Q: The target is a Bet v I/Major latex protein domain-containing protein from Brassiceae: MVRATMQSSMVGEIETTIEIKAPAQKYYHMLTGKPKDLPKASPENLQRCDVLEGEPGNVGRIIFWNYVTDGQPKVMEERIEALEPKKNLMVSRVIGGDLMKEFKNFFLTIQATPKQRGPGSFVKCQLKYEKIDKKVADPEDILVLFVNASRDMDEMLSSEF

The starting nanobody, numbered sequentially along its chain, is: QVQLQESGGGLVQPGGSLRLSCAASGFLIRHLKMSWVRQAPGEGREWVSDIEADSGETFYADSVKGRFTIARDNVKNTLYLLMDSLKSDDTAVYYCARVLLLKRNGTPISVFHWGQGTQVTVSS

Computed backbone of the complex, before any changes:
């Protein structure tokens, strides 16, 4: 194959979607309004959450995370860039931490969508980023983190009944 | 870093049984789809079994249905394949895999992380 067939891009986008049992609105409210509950739900993945700046559930809120991917403790500082409560959608930008060693302009979009029929929801995480070097791997570990944390959140939200 | 380490393979007589183990590190298996896949000498990889995230629903290739059982221990972060009624056709290197379903730039893909493999040899 010539090199033009599978071009690496410095700019990338990956996403995953999973099904959960909890209502979309409950997932969204826990994610945006009670982020300190996430380490309680998912202690193997999210070790600590500190709100450094801003009001709960507001755009501009800055959150610091101690998290684990690939068995390694890491840190992230993120700023909430957009909230669309009617769509259960949150956008954040990574402004500090370990991801900035490999990426710039790193955005996370998380959206919960009710299933059309029956109970439960779909939750989606989309990562948009620019690699600092074309040899940097896509951040699939962050999607694994999202999946595991979201299923732990779902277990907590579902057990509340 | 993600690591999957299979063990429990060996030499067994036809009709015998083995339990394969796959110890996972670098991620938690309880919320991800996990698979067993095998490769006989000179052959491509053949899917054997899946266990779904969340539901724990299991699926098997026709060639092993009724004889093999996939299971996981979320406390030990370990995947198992219980193999009964082994046949010479089951001789292969067995790999466990973590499966992440995602879209890359809008295109659906499956991302596999493979273990090192463990040899199963059914004599005769």
């Amino acid at each position: 194959m010539v090199r033009a067939t599978m071009q690496s891009s410095m700019v990338g986008e990956i996403e995953t979607t999973i099904e959960i049992k909890a209502p979309a609105q409950k997932y969204y409210h826990m994610l945006t309004g009670k982020p300190k509950d996430l380490p309680k739900a998912s202690p193997e993945n999210l070790q600590r959450c500190d709100v450094l700046e801003g009001e709960p559930g507001n755009v501009g809120r800055i959150i610091f995370w101690n998290y684990v991917t690939d068995g390694q403790p890491k840190v992230m500082e993120e700023r909430i860039e957009a909230l669309e409560p009617k769509k259960n959608l949150m956008v954040s930008r990574v402004i500090g931490g370990d991801l900035m060693k490999e990426f710039k302009n790193f955005f996370l979009t998380i959206q919960a969508t009710p299933k059309q029929r029956g109970p439960g929801s779909f939750v989606k995480c989309q990562l948009k980023y620019e690699k600092i070097d074309k040899k940097v791997a896509d951040p699939e570990d962050i999607l694994v983190l999202f999946v595991n944390a979201s299923r732990d959140m779902d277990e907590m939200l579902s057990s509340e009944f | 870093q993600v690591q999957l380490q299979e063990s429990g393979g060996g030499l067994v007589q036809p009709g015998g049984s083995l339990r394969l183990s796959c110890a996972a590190s670098g991620f938690l298996i309880r919320h991800l789809k996990m698979s067993w896949v095998r490769q006989a000498p000179g052959e491509g990889r053949e899917w054997v079994s899946d266990i779904e995230a969340d539901s724990g629903e299991t699926f098997y290739a026709d060639s092993v249905k009724g004889r093999f059982t996939i299971a996981r221990d979320n406390v030990k972060n370990t995947l198992y394949l219980l193999m009964d009624s082994l046949k010479s056709d089951d001789t292969a290197v067995y790999y466990c895999a973590r499966v992440l379903l995602l879209k890359r730039n809008g295109t659906p893909i499956s991302v596999f992380h493979w273990g090192q493999g463990t040899q199963v040899t059914v004599s005769s």

A: Every structure and binding outcome here comes from computation rather than measurement.

Q: Would R30→K in CDR1, together with L101→D in CDR3, make the binder better?

A: Probably, yes: predicted binding improves, and this variant becomes the reference. R30 forms salt bridges with target E44 and D152, whereas K30 pairs with target E155. D101 keeps the backbone hydrogen bond to target T16, and binder L102 gains contact with target I14. Neither replacement can be credited alone.

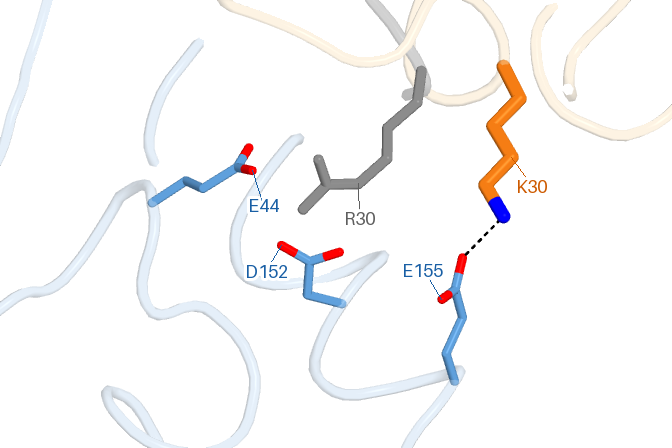
R30→K is shown with the old side chain in gray, the new one in orange, and target E44, D152 and E155 in blue. The close-ups each come from a single predicted structure, whose polar contacts are dashed; the text counts only contacts that most of the models share.

Q: Is K103→N with R104→M, both in CDR3, favourable or unfavourable for binding?

A: Unfavourable, by prediction, so the reference stays. N103 keeps the backbone hydrogen bond to target E15 but loses lysine's packing against it. M104 still touches target I14 and lies against M6 and D138, but arginine's salt bridges to target D138 and E140 disappear. Binder L100 gains contact with target L143, yet the added packing may not repay the lost charge pairing.

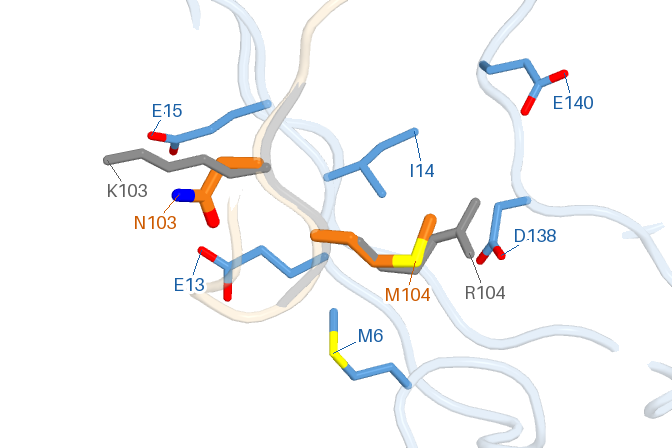
K103→N and R104→M are shown with target M6, I14, E15, D138 and E140.

Q: Does V111→H in CDR3 undermine what the reference already does well?

A: No, it is predicted to keep pace, and the reference retains valine. Either side chain rests against target E140. Binder V2 gains a backbone hydrogen bond to target D70, and binder R98 a salt bridge to it, without evident benefit.

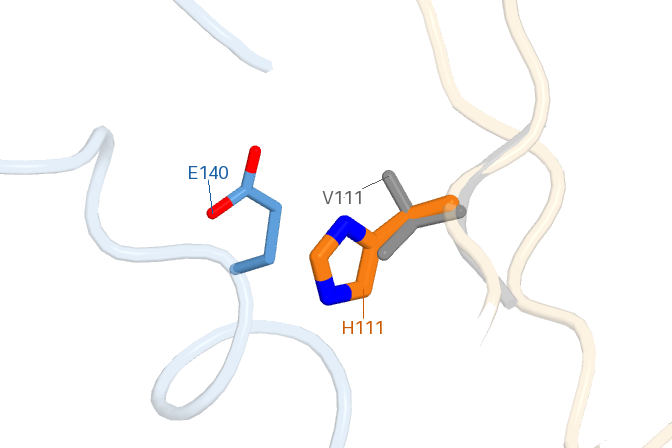
V111→H is shown beside target E140.

Q: Pick the word for binding with D101→R and R104→F in CDR3: stronger or weaker?

A: Weaker, as modelled, so neither is kept. R101 preserves the backbone bond to target T16 but reverses the charge. F104 touches target I14 and D138 without arginine's salt bridges, and binder L102 loses contact with I14. An aromatic ring may suit this acidic patch poorly, though the charge reversal could also contribute.

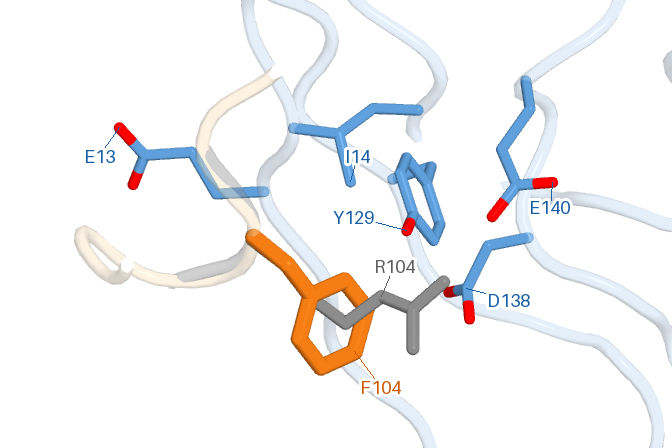
R104→F is shown with target I14, Y129, D138 and E140.

Q: Predict the effect of L32→F in CDR1 on complex formation.

A: Complex formation is predicted to be favoured, and F32 joins the reference. Leucine touches target V147, while phenylalanine spreads across V144, V147 and N148 on the target helix. Binder H31 also gains a hydrogen bond to N148. The larger ring probably covers this partly hydrophobic surface more fully.

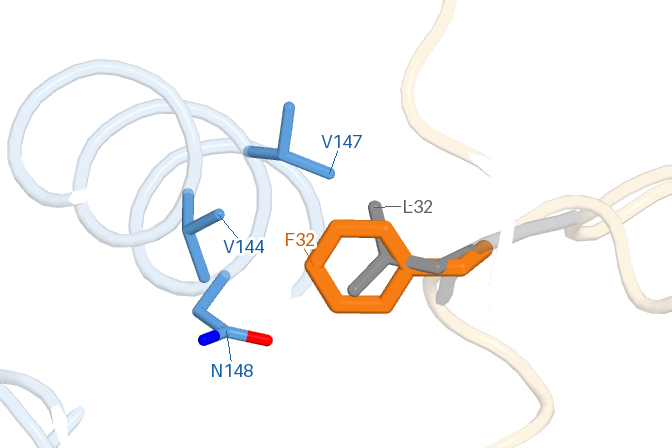
L32→F is shown with target V144, V147 and N148.

Q: So if I introduce L100→D and D101→N in CDR3, does binding go down?

A: Yes, predicted binding drops sharply, and the reference stands. In the reference, L100 leans on target T16 and D101 makes a backbone hydrogen bond to it. The variant cannot be placed reliably on the target, so there are no new contacts to explain the drop. Putting a charge where leucine packs is one plausible cause.

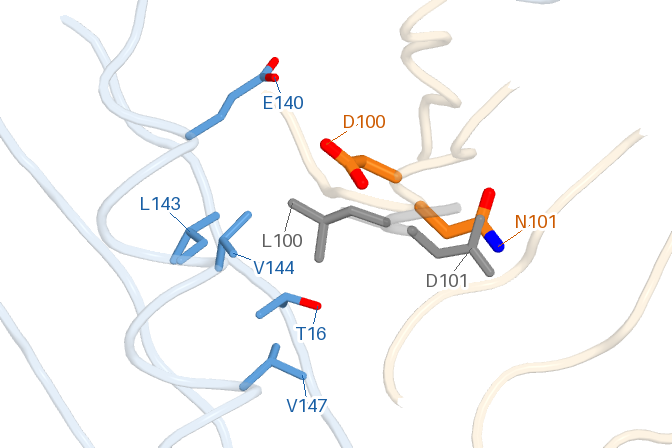
L100→D and D101→N are shown with target T16, E140, L143, V144 and V147.

Q: Would K30→R in CDR1, with D54→L in CDR2, improve the binder?

A: Probably, yes; the prediction is better, and both enter the reference. R30 keeps lysine's salt bridge to target E155. D54 pairs with target K21 but sits near the like charge of target D154, whereas L54 nestles against target E19, I20 and K21. Relieving that repulsion while adding packing may outweigh the lost salt bridge, although the two replacements are not separated.

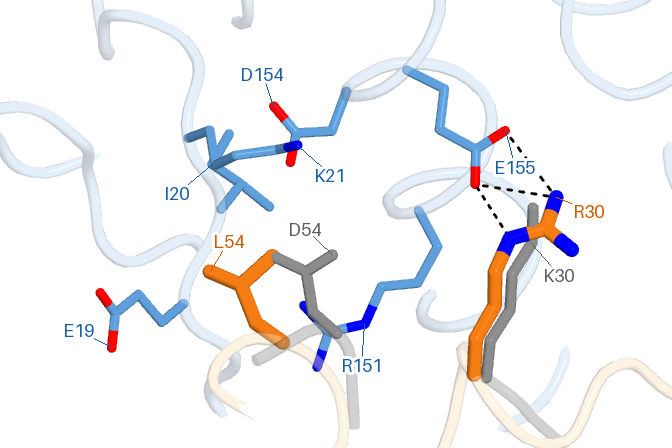
D54→L and K30→R are shown with target E19, I20, K21, D154 and E155.

Q: State whether N105→Q in CDR3 is favourable or unfavourable for binding.

A: Neither; it looks neutral in the prediction, and N105 stays. Glutamine preserves the backbone pairing with target E13, while its side chain bonds to the backbone of target V11 instead of E13. The longer amide seems to trade one hydrogen bond for a similar one.

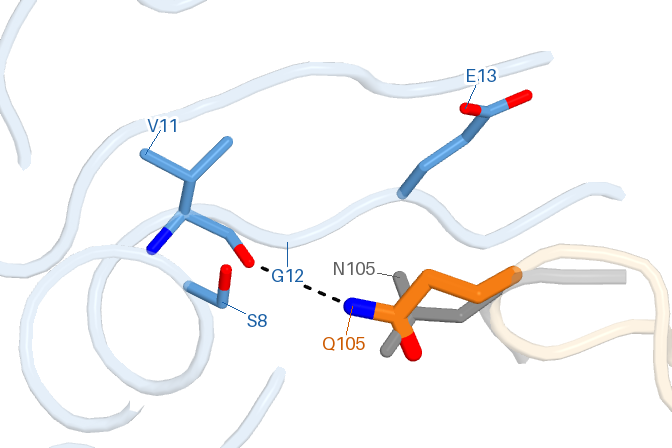
N105→Q is shown with target S8, V11, G12 and E13.

Q: Do L102→N and V111→I in CDR3 undermine the reference's fit to the target?

A: Yes, they are predicted to undermine it, so both are set aside. L102 lies against target I14 and L143, and asparagine exchanges those contacts for a hydrogen bond to target T16. I111 touches target E140 as valine does. The lost hydrophobic packing between the target's strand and helix is the likelier cause.

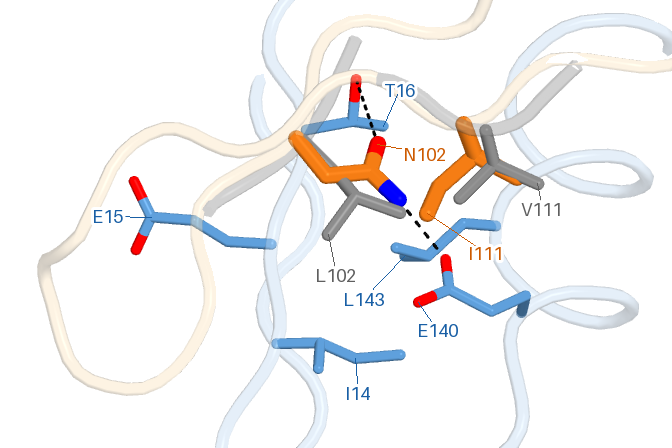
L102→N and V111→I are shown with target I14, T16, E140 and L143.

Q: With F32→H in CDR1 and L54→V in CDR2, is binding stronger or weaker?

A: Weaker, by prediction, leaving the reference unchanged. H32 still touches target V147 and hydrogen-bonds to N148, but no longer covers V144. V54 meets target K21 and R151, giving up E19 and I20. Binder H31 also leaves target N148 and bonds to target E155. Both smaller side chains give up packing, which the new contacts apparently fail to replace.

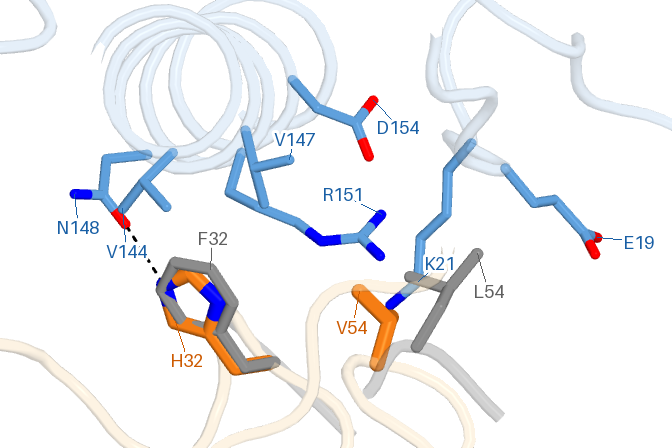
F32→H and L54→V are shown with target E19, K21, V144, V147, N148 and R151.

Q: What do you expect R30→H and H31→W in CDR1 to do to complex formation?

A: It is predicted to be strongly disfavoured, and neither is kept. H30 loses the salt bridge to target E155 and finds no stable partner. W31 rests against target R151 and D152, without histidine's hydrogen bonds to N148, R151 and D152. Binder L54 also leaves target E19, I20 and K21 for R151. The bulky ring may disturb a closely fitted polar network, but the lost salt bridge could matter too.

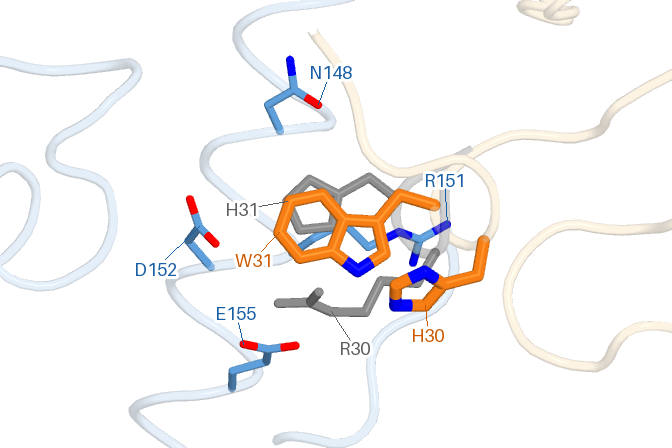
R30→H and H31→W are shown with target N148, R151, D152 and E155.

Q: So if I introduce L102→H and N105→A in CDR3, does binding go down?

A: Yes, modelled binding falls steeply, so the reference holds. H102 hydrogen-bonds to target E140 instead of touching I14 and L143. A105 loses asparagine's bonds to the backbone of target E13 and has no lasting contact. The binder shifts, parting its L100 from target T16 and its V111 from target E140. Together, the replacements appear to loosen the loop's anchoring.

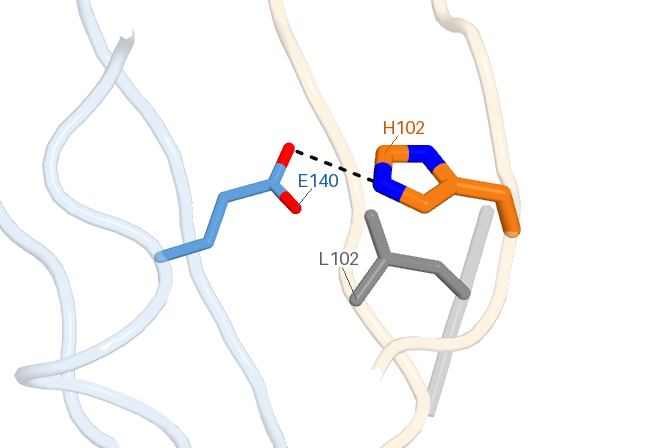
L102→H is shown with target E140, with the old binder laid onto the new pose.

Q: Would R104→N in CDR3 make the binder better?

A: Probably not; predicted binding looks unchanged, and R104 stays. Asparagine keeps the contact with target I14 and makes a hydrogen bond to target D138 in place of the salt bridge. This suggests that a polar partner for D138 is enough, even without positive charge.

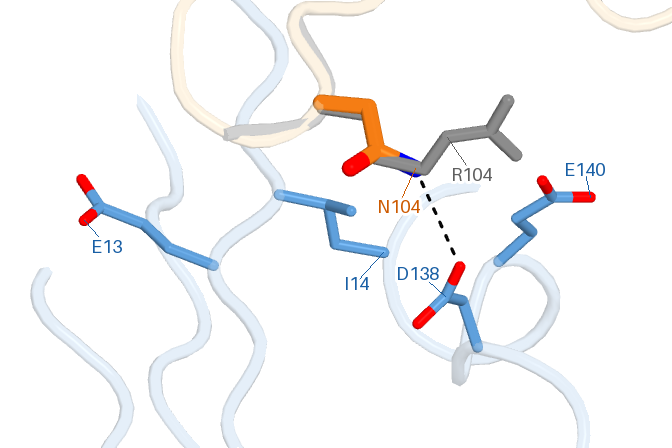
R104→N is shown with target E13, I14, D138 and E140.

Q: Is A53→V in CDR2, with R104→I in CDR3, favourable or unfavourable?

A: Unfavourable in the prediction, so neither carries forward. A53 only grazes target R151, while valine sits against it. I104 keeps contact with target I14 but loses the bridge to D138, and binder L102 comes away from I14. This fits a preference for polarity at 104, though every nonpolar replacement there comes paired with another change.

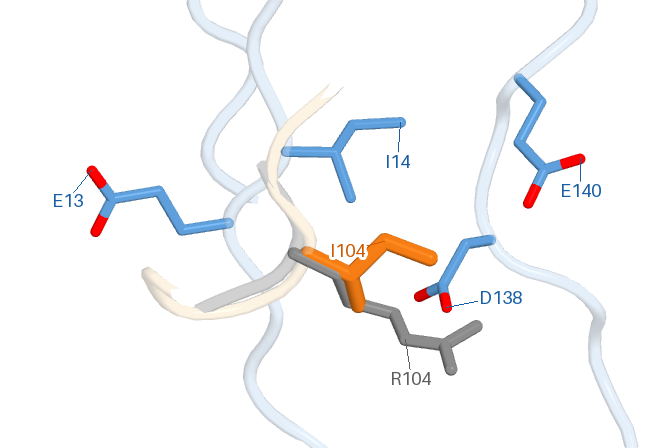
R104→I is shown with target E13, I14, D138 and E140.

Q: Do L102→I and V111→L in CDR3 undermine what the reference does well?

A: No, the variant is expected to keep pace, and the reference is retained. I102 reaches target I14 and L143 as leucine does, L111 still touches target E140, and binder L100 gains contact with L143. Both sites seem to tolerate similar aliphatic side chains.

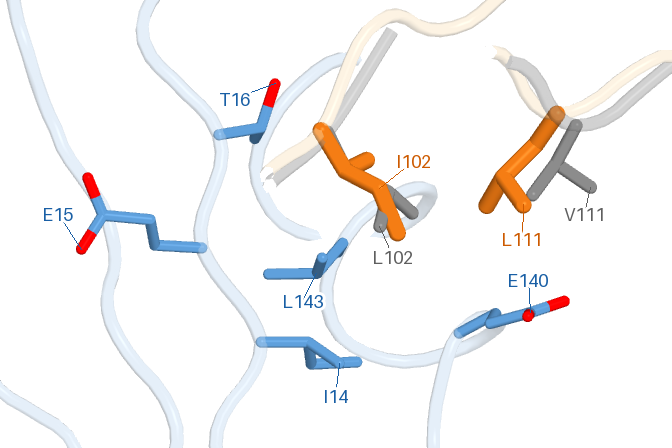
L102→I and V111→L are shown with target I14, T16, E140 and L143.

Q: Which design is best overall?

A: The reference carrying L32→F, D54→L and L101→D, with position 30 back at arginine. Its predicted binding is far better than the starting nanobody's, and its interface is modelled with confidence. Its sequence is: QVQLQESGGGLVQPGGSLRLSCAASGFLIRHFKMSWVRQAPGEGREWVSDIEALSGETFYADSVKGRFTIARDNVKNTLYLLMDSLKSDDTAVYYCARVLDLKRNGTPISVFHWGQGTQVTVSS

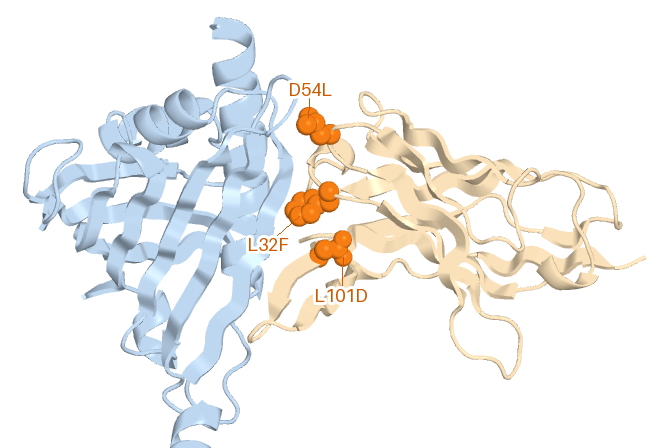
The whole final complex is shown with the target in pale blue, the binder in pale orange, and side chains that differ from the start as orange spheres.

Q: What does this target want from a binder?

A: Along the target helix, the predictions favour a positive side chain at binder position 30 for E155, histidine at 31 for hydrogen bonds around N148 and D152, and phenylalanine at 32 over V144 and V147. In CDR2, they favour leucine at 54 against target E19, I20 and K21.

In CDR3, they favour backbone hydrogen bonds from 101, 103 and 105 to the target strand at T16, E15 and E13. These are supported by leucine at 100, leucine or isoleucine at 102 against target I14 and L143, a hydrogen-bond donor at 104 for target D138, and an amide at 105. Binder position 111 looks more tolerant.

The predictions argue against polar residues at 100 or 102, nonpolar ones at 104, a bulky ring at 31, and an acid at 54 near target D154. These cautions rest on paired replacements, so each is an inference.